A nanobody on a lipocalin from Cotesia: changes at the interface

What surface does the binder cover? The target is a lipocalin/cytosolic fatty-acid binding domain-containing protein from Cotesia, and the binder is a nanobody. The covered surface combines strands and loops. Much of it is hydrophobic, rich in valine, leucine, isoleucine and phenylalanine, but acidic, basic and hydroxyl-bearing side chains are scattered through it. The binder meets it mainly with its long third loop, CDR3, helped by CDR1 and CDR2.

How is this known? Every structure and binding outcome described here comes from a prediction model, not from a laboratory measurement, so whether any of these designs really binds is unknown. Residues are numbered sequentially along each chain, not by an antibody scheme.

Target sequence: MAEAVDCQKPQVELLDLDRYAGTWYTYERSCSDCMNLTKCSRASWSKPDQNGNSTVIISEFSEISFSLSEVTSKAYIEDNKIINKIYVPAVGTVQLEFWILATDYDTYSIVYSCKVDRDKPVIEGVIYTRTRQIDLNMTAIAQNVYNFQKIEMPAMIKVEQENCF

Starting binder sequence: QVQLVETGGGSVQAGDSLTLSCAASERIFSNYDMGWYRQVPGKEREPVAALSWDDGRTNYADSVEGRFTISRDNAKNTMYLRMSSLKPEDTAVYYCAAFKIYGPLVRFIYWGQGTQVTVSS

Predicted starting complex, target first:
């Protein structure tokens, strides 16, 4: 029998949401659209509440509307996977599911998401940093992390983090 | 599925005017930022003009500001790009687009199939 094509489940350690709290700037994102439509992307995580839920505020500047966009969401961990529920105005609640393949909590975070679309796995990724500018080759670091998991790293585009007032 | 349909392209002379139309569903016009992009073969798609869904605020690329006007007619679910004082450099395939983006992993982006504009000197 032919096996169904599925998303790989990575082997990751349980994330410490207390240590993960604070601001993460988007260094690179997977480039399904490969266009610079926004800049100054960041995600700010609260410490988890008594039920293990963190509030995550996602912000960026739109080069489309020339305005700041911001959305508040909730995130929690289920089976070493992050479940992030985001209310998108006029669309409703979008549920994201992703893993942190690696993080040192103080510098970077390598994010992996995968879902099946039309019977094909679609991999998305984000590279986060604690600072808007970083003197490390984060692309190379992320590639090594993906290689360790035996997951093909998706094509990435750098996110602009200069002049973010 | 979301469909965006461009019309109004064609061949004109430098200095002429042309109006492009983009038809979409009411849900798109009520909820999505919209805009016009253009592409010359061998180059990346570039922004031309955009229109915010909520307050109708407009934004233009420097190369077209003062010459192009983006507008919409919500009763007809149609967005327009009025192009005046056309130059040969405006020759491209023009795409209508709709966007709702909230971070690197929440990206709803739809493109029309494009309409050719050719401006002869």
């Amino acid at each position: 029998m032919a096996e169904a094509v599925d998303c790989q489940k990575p082997q990751v350690e349980l994330l410490d949401l207390d240590r993960y709290a604070g601001t993460w700037y988007t260094y690179e994102r997977s480039c399904s659209d490969c266009m610079n439509l926004t800049k100054c992307s960041r995600a700010s995580w609260s410490k988890p509440d008594q039920n293990g839920n963190s509030t995550v505020i996602i912000s960026e500047f739109s080069e489309i509307s020339f305005s700041l966009s911001e959305v508040t969401s909730k995130a929690y961990i289920e089976d070493n996977k992050i479940i992030n529920k985001i209310y998108v105005p006029a669309v409703g609640t979008v549920q994201l599911e992703f893993w942190i393949l690696a993080t040192d909590y103080d510098t970077y975070s390598i994010v992996y998401s995968c879902k099946v679309d039309r019977d094909k796995p679609v991999i998305e990724g984000v590279i986060y940093t604690r600072t808007r500018q970083i003197d490390l080759n984060m692309t190379a670091i992320a590639q090594n992390v993906y290689n360790f998991q035996k997951i093909e790293m998706p094509a990435m585009i750098k996110v602009e983090q200069e002049n973010c007032f | 599925q979301v469909q965006l349909v461009e019309t109004g392209g064609g061949s004109v002379q430098a200095g002429d005017s042309l109006t492009l139309s983009c038809a979409a569903s009411e849900r798109i016009f009520s909820n999505y930022d919209m805009g016009w992009y253009r592409q010359v073969p061998g180059k990346e798609r570039e922004p031309v003009a955009a229109l915010s869904w909520d307050d109708g605020r407009t934004n233009y690329a420097d190369s077209v500001e003062g010459r192009f006007t983006i507008s919409r007619d919500n009763a007809k679910n149609t967005m327009y790009l009025r192009m005046s004082s056309l130059k040969p450099e405006d020759t491209a395939v023009y795409y209508c687009a709709a966007f709702k983006i909230y971070g690197p992993l929440v990206r709803f982006i739809y493109w029309g199939q494009g309409t050719q504009v050719t401006v002869s000197s």

Where does the starting design make contact? In CDR3, the binder's Phe99, Ile101, Leu105 and Phe108 rest on hydrophobic target residues, Tyr102 lies against target Val71, Val88 and Pro89, and Arg107 forms a salt bridge with target Asp33. In CDR1 and CDR2, Arg27 and Arg57 hydrogen-bond to the target's backbone at Ala90 and Ser65. This design is the first incumbent, and each trial changes two binder residues at once.

What if the binder takes D33L in CDR1 and G103K in CDR3? It is predicted to bind far worse, and the incumbent stays. Asp33 had only light contact with target Ile64 and Ser65, while Gly103 gave a backbone hydrogen bond to target Glu60. The model offers no reliable placement for the double mutant, so its new contacts cannot be read. Swapping glycine for a long, charged lysine may be hard to accommodate, but the pair is not separated.

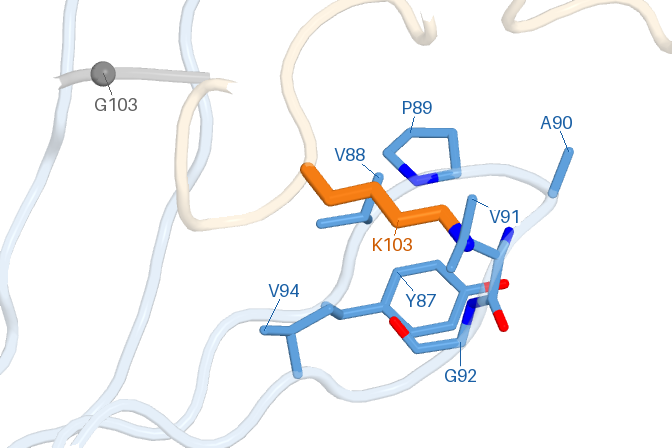
G103K laid onto the earlier design's pose, with the old side chain gray, the new one orange and target residues including Val88, Pro89 and Val91 blue. In every panel, a dashed line is a polar contact in that particular model; the text goes by what most predictions agree on, which may be fewer bonds.

What do R27N in CDR1 and F108Y in CDR3 do together? This pair is predicted to bind better and becomes the incumbent. Asn27 loses the hydrogen bond that Arg27 made to the backbone of target Ala90 and finds no lasting contact. Tyr108 still rests on target Val91 but gives up Val94. The listed contacts shrink, so they do not explain the gain, and neither mutation can claim it.

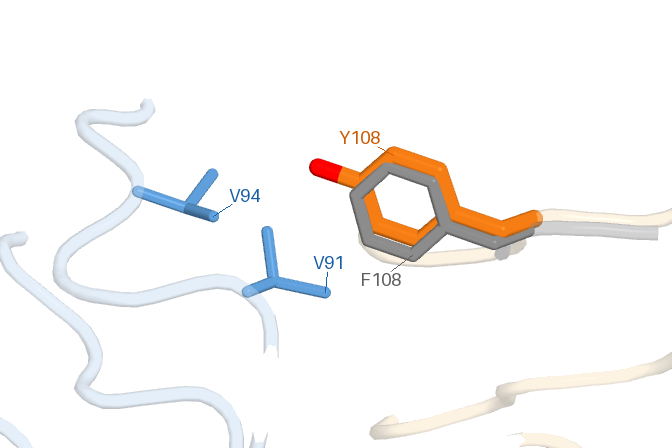
F108Y beside target Val91 and Val94.

How does the new incumbent respond to D33N in CDR1 with F99W in CDR3? It is predicted to bind worse, so the incumbent is kept. Trp99 touches the same target residues as Phe99 did, Leu37 and Ile64. Asn33, however, loses the contact Asp33 had with Ile64. Asparagine also lacks aspartate's negative charge, which may matter here, though the larger ring at 99 could equally be at fault.

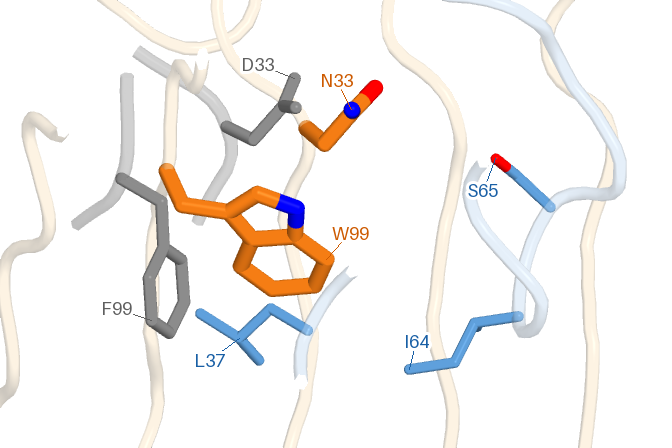
F99W and D33N near target Leu37, Ile64 and Ser65.

Can CDR3 take Y102H and Y108Q? The double mutant is predicted to bind far worse and is dropped. His102 keeps target Val71 and Val88 but loses Pro89, and Gln108 no longer holds on to Val91. Nearby, Lys100 loses its contact with Val88 and its hydrogen bond to the backbone of Pro89. A likely contributor is that polar glutamine suits a valine surface less well than an aromatic ring does.

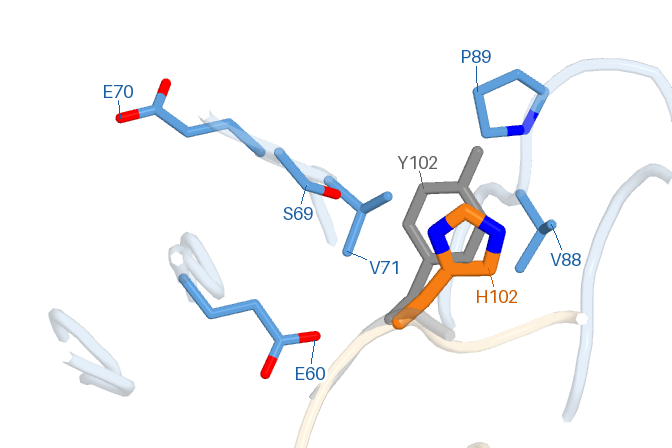
Y102H near target residues including Val71, Val88 and Pro89.

What about Y102G with Y108F, which puts back the phenylalanine of the starting design? It is predicted to bind far worse, and the incumbent remains. Phe108 actually reaches more of the target, touching Val88, Val91 and Val94. Gly102 only grazes the surface where Tyr102 had firm contacts, and the whole binder shifts. Glycine has no side chain to fill that space, which probably hurts, although Y108F is not cleared of blame.

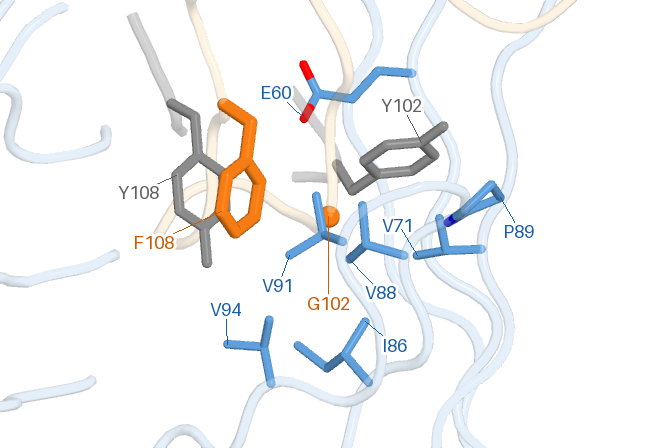
Y102G and Y108F near target residues including Val71, Val88, Val91 and Val94.

What follows from N31W in CDR1 and V106Q in CDR3? The result is predicted to bind worse, and the incumbent holds. Trp31 moves from target Ala90 to Pro89. Gln106 has only slight contact with Ile86, Val88, Val94 and Leu96, where Val106 had rested firmly on Leu96. Polar glutamine is probably a poor match for such hydrophobic neighbors. Leu105 gains Phe98 and Ser113, but Lys100 loses both of its contacts.

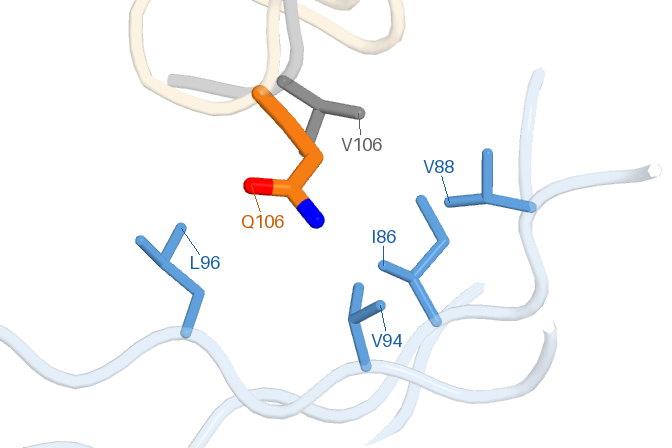
V106Q near target Ile86, Val88, Val94 and Leu96.

Does the binder tolerate R57G in CDR2 and F99T in CDR3? It is predicted to bind far worse, leaving the incumbent in place. Arg57 had hydrogen-bonded to the backbone of target Ser65, and Phe99 had covered Leu37 and Ile64. The prediction settles on no dependable pose, so what replaces those contacts is unknown. Glycine cannot make a side-chain hydrogen bond, and threonine offers less hydrophobic surface than phenylalanine; either loss might contribute.

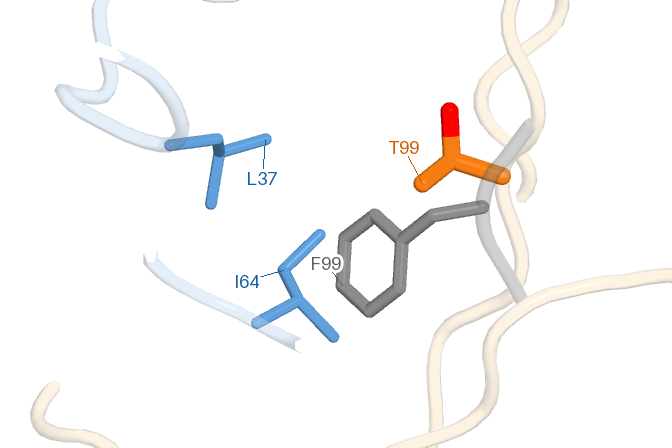
F99T laid onto the earlier design's pose, near target Leu37 and Ile64.

What do Y102L and R107P do to CDR3? Together they are predicted to bind far worse, so neither is carried forward. Arg107 sits close to target Arg29, a like charge, but also forms a salt bridge with target Asp33. Proline has no charge and cannot keep that bridge, a plausible reason for the drop. The double mutant has no trustworthy pose, so the part played by Leu102 stays open.

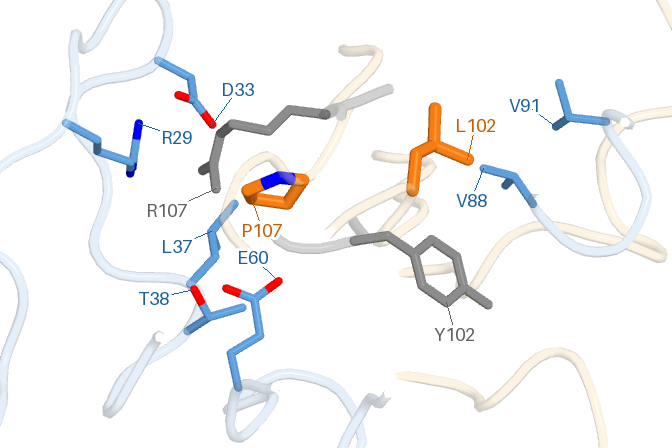
Y102L and R107P laid onto the earlier design's pose, near target residues including Arg29, Asp33 and Val88.

And D33N again, now with F99I? This too is predicted to bind worse, and the incumbent is unchanged. Ile99 still covers target Leu37 and Ile64, so the contacts at 99 do not account for the loss. Asn33 has only faint contact with Ser62 and Ile64. As with the earlier D33N pair, losing aspartate's charge may be part of the cause.

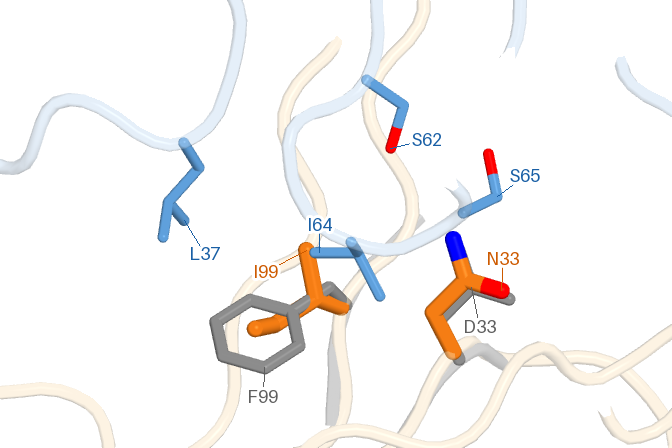
F99I and D33N near target Leu37, Ser62, Ile64 and Ser65.

How do N31F in CDR1 and K100F in CDR3 fare? They are predicted to bind worse, and the incumbent stays. Phe31 moves from target Ala90 to Pro89, while Phe100 touches Val88 and Pro89 but cannot make the hydrogen bond of Lys100. Tyr32 gains a hydrogen bond to the backbone of Pro89, yet Tyr102 leaves both Val88 and Pro89, and Leu105 leaves Glu124. With gains and losses so mixed, the contacts give no clear reason.

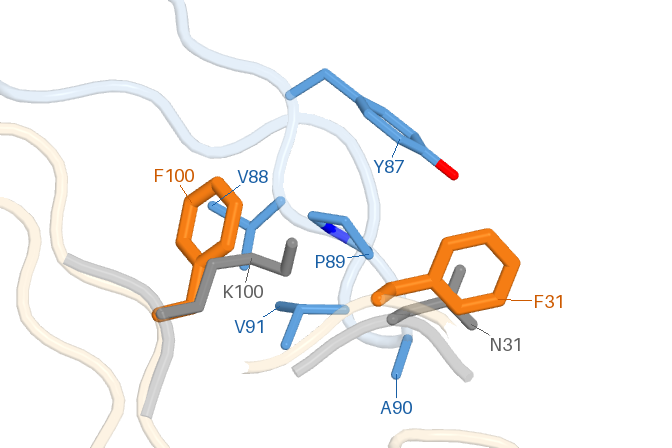
K100F and N31F near target residues including Val88, Pro89 and Ala90.

What if CDR3 carries K100V and P104E? It is predicted to bind far worse and is set aside. Val100 only skims target Val88 and Val91, and the hydrogen bond to the backbone of Pro89 is gone. Glu104 keeps Arg29 and Val126 and adds hydrogen bonds to Thr26, Ser41 and Tyr128. Those extra bonds do not rescue the design. The short valine may reach too little of the surface, but the contacts do not settle which mutation costs more.

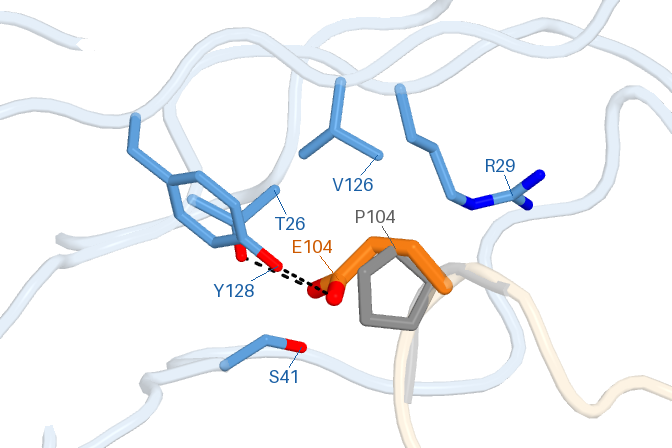
P104E near target Thr26, Arg29, Ser41, Val126 and Tyr128.

What happens with Y102R and L105Q in CDR3? The pair is predicted to bind far worse, and the incumbent survives. Leu105 had rested on target Leu96, Glu124 and Val126, and Tyr102 on Val71, Val88 and Pro89. No pose is clear enough to show what the new residues touch. Both mutations put polar or charged groups where hydrophobic contact had dominated, which may explain the fall.

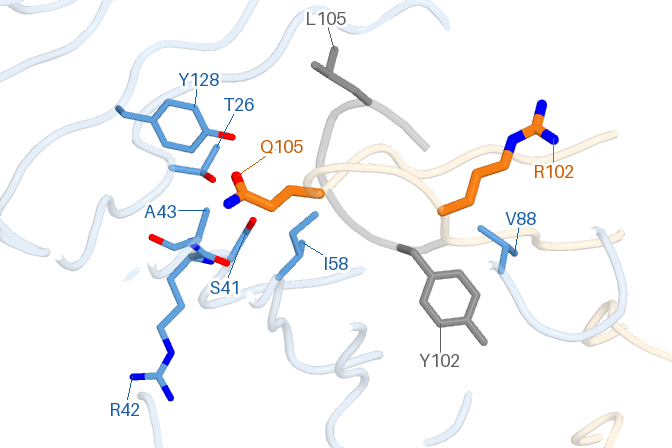
Y102R and L105Q laid onto the earlier design's pose, near target residues including Ile58, Val88 and Tyr128.

What do K100Y and L105F bring to the same loop? They are predicted to bind better, and the double mutant becomes the incumbent. Tyr100 rests on target Val88 and Pro89, though the lysine's hydrogen bond is lost. Phe105 gives up Glu124 but spreads over Leu96, Phe98, Val111, Ser113 and Val126. Its larger aromatic side chain probably suits this mostly hydrophobic patch. Tyr32 also gains a hydrogen bond to the backbone of Pro89, and Tyr102 now meets Ile58, Glu60, Ser69, Glu70 and Val71.

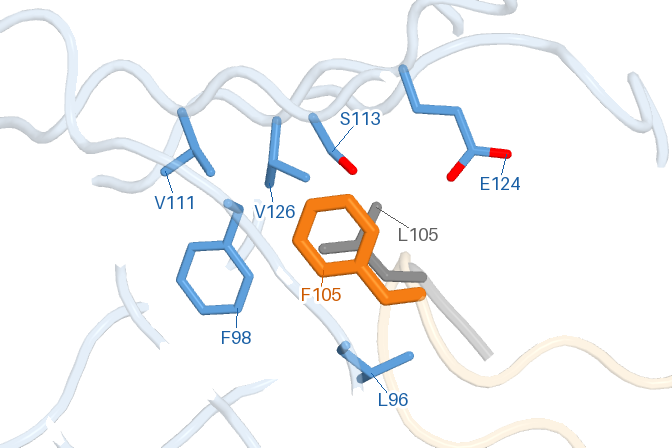
L105F near target Leu96, Phe98, Val111, Ser113, Glu124 and Val126.

Does this incumbent accept Y102P and P104D? The change is predicted to bind worse and is not kept. Pro102 retains only target Val71, losing among others the hydrogen bond Tyr102 made to Ser69. Asp104 gains hydrogen bonds to Thr26 and Tyr128, but its negative charge lies close to that of target Glu60. That repulsion may offset the new bonds, while the lost tyrosine contacts may count as well.

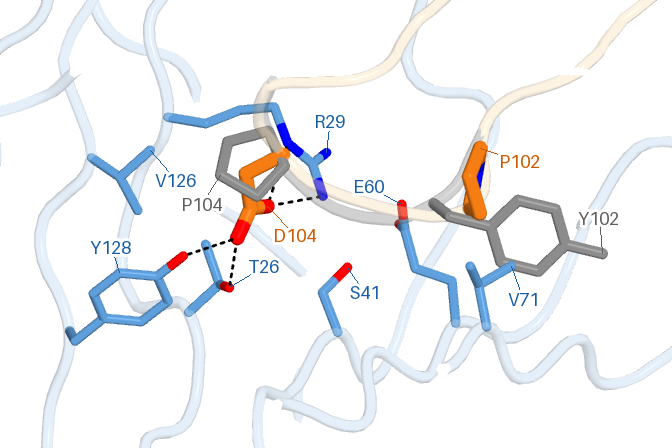
P104D and Y102P near target residues including Thr26, Glu60, Val71 and Tyr128.

What about Y32F in CDR1 and Y108H in CDR3? This pair is predicted to bind far worse, and the incumbent stands. Phe32 lacks tyrosine's hydroxyl and loses the hydrogen bond to the backbone of target Pro89, keeping just a light touch on Ala90 and Val91. His108 loses Val88 and Val91. Asp33 also drops its hydrogen bonds to Ser62 and Ser65. Those combined losses plausibly explain the result, without showing which mutation matters more.

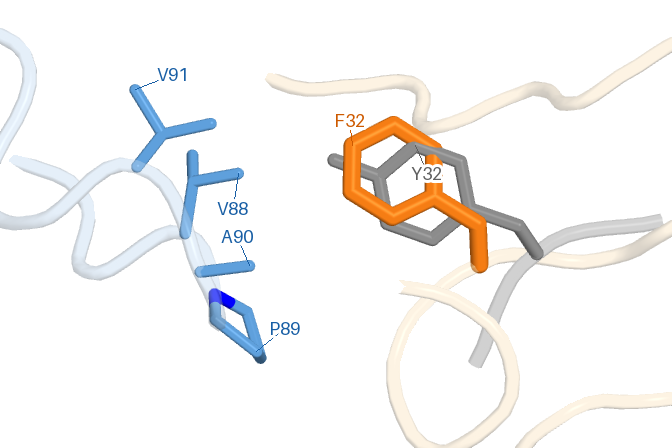
Y32F near target Val88, Pro89, Ala90 and Val91.

Which design is the overall best? It is the one carrying R27N, F108Y, K100Y and L105F, predicted to bind far better than the starting design, with a confidently modelled interface.

Final binder sequence: QVQLVETGGGSVQAGDSLTLSCAASENIFSNYDMGWYRQVPGKEREPVAALSWDDGRTNYADSVEGRFTISRDNAKNTMYLRMSSLKPEDTAVYYCAAFYIYGPFVRYIYWGQGTQVTVSS

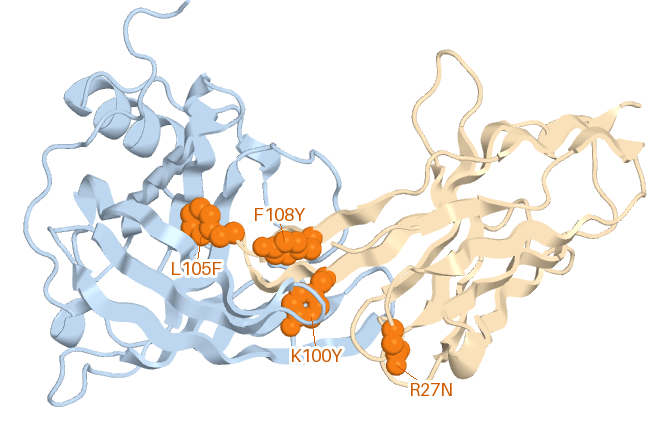
The whole final complex, target pale blue and binder pale orange, with the side chains that differ from the start as orange spheres.

What does this target want from a binder? Because every trial pairs two mutations, these are leanings of the predictions, not proven rules. They favor a CDR3 that lays aromatic side chains over the hydrophobic surface: Tyr100 at target Val88 and Pro89, Phe105 across Leu96, Phe98, Val111 and Val126, and Tyr108 on Val88 and Val91. They also favor keeping Tyr102, since all five replacements tried there come with a loss, and Phe99, where tryptophan, isoleucine and threonine do no better in their pairs.

Which polar groups are worth keeping? The predictions favor Asp33 and Tyr32 in CDR1, Arg57 in CDR2, and Arg107, which pairs with target Asp33. Gly103, with its backbone hydrogen bond to target Glu60, also looks best left alone.

And what is best avoided? The predictions speak against glutamine at 105, 106 or 108, and against acidic residues at 104, where new hydrogen bonds do not bring a better result. Large aromatics at 31 do not help in the pairs tried. Aromatic character alone is no guarantee either: phenylalanine at 100 appears in a losing pair, tyrosine in a winning one, and their different partners leave the reason open.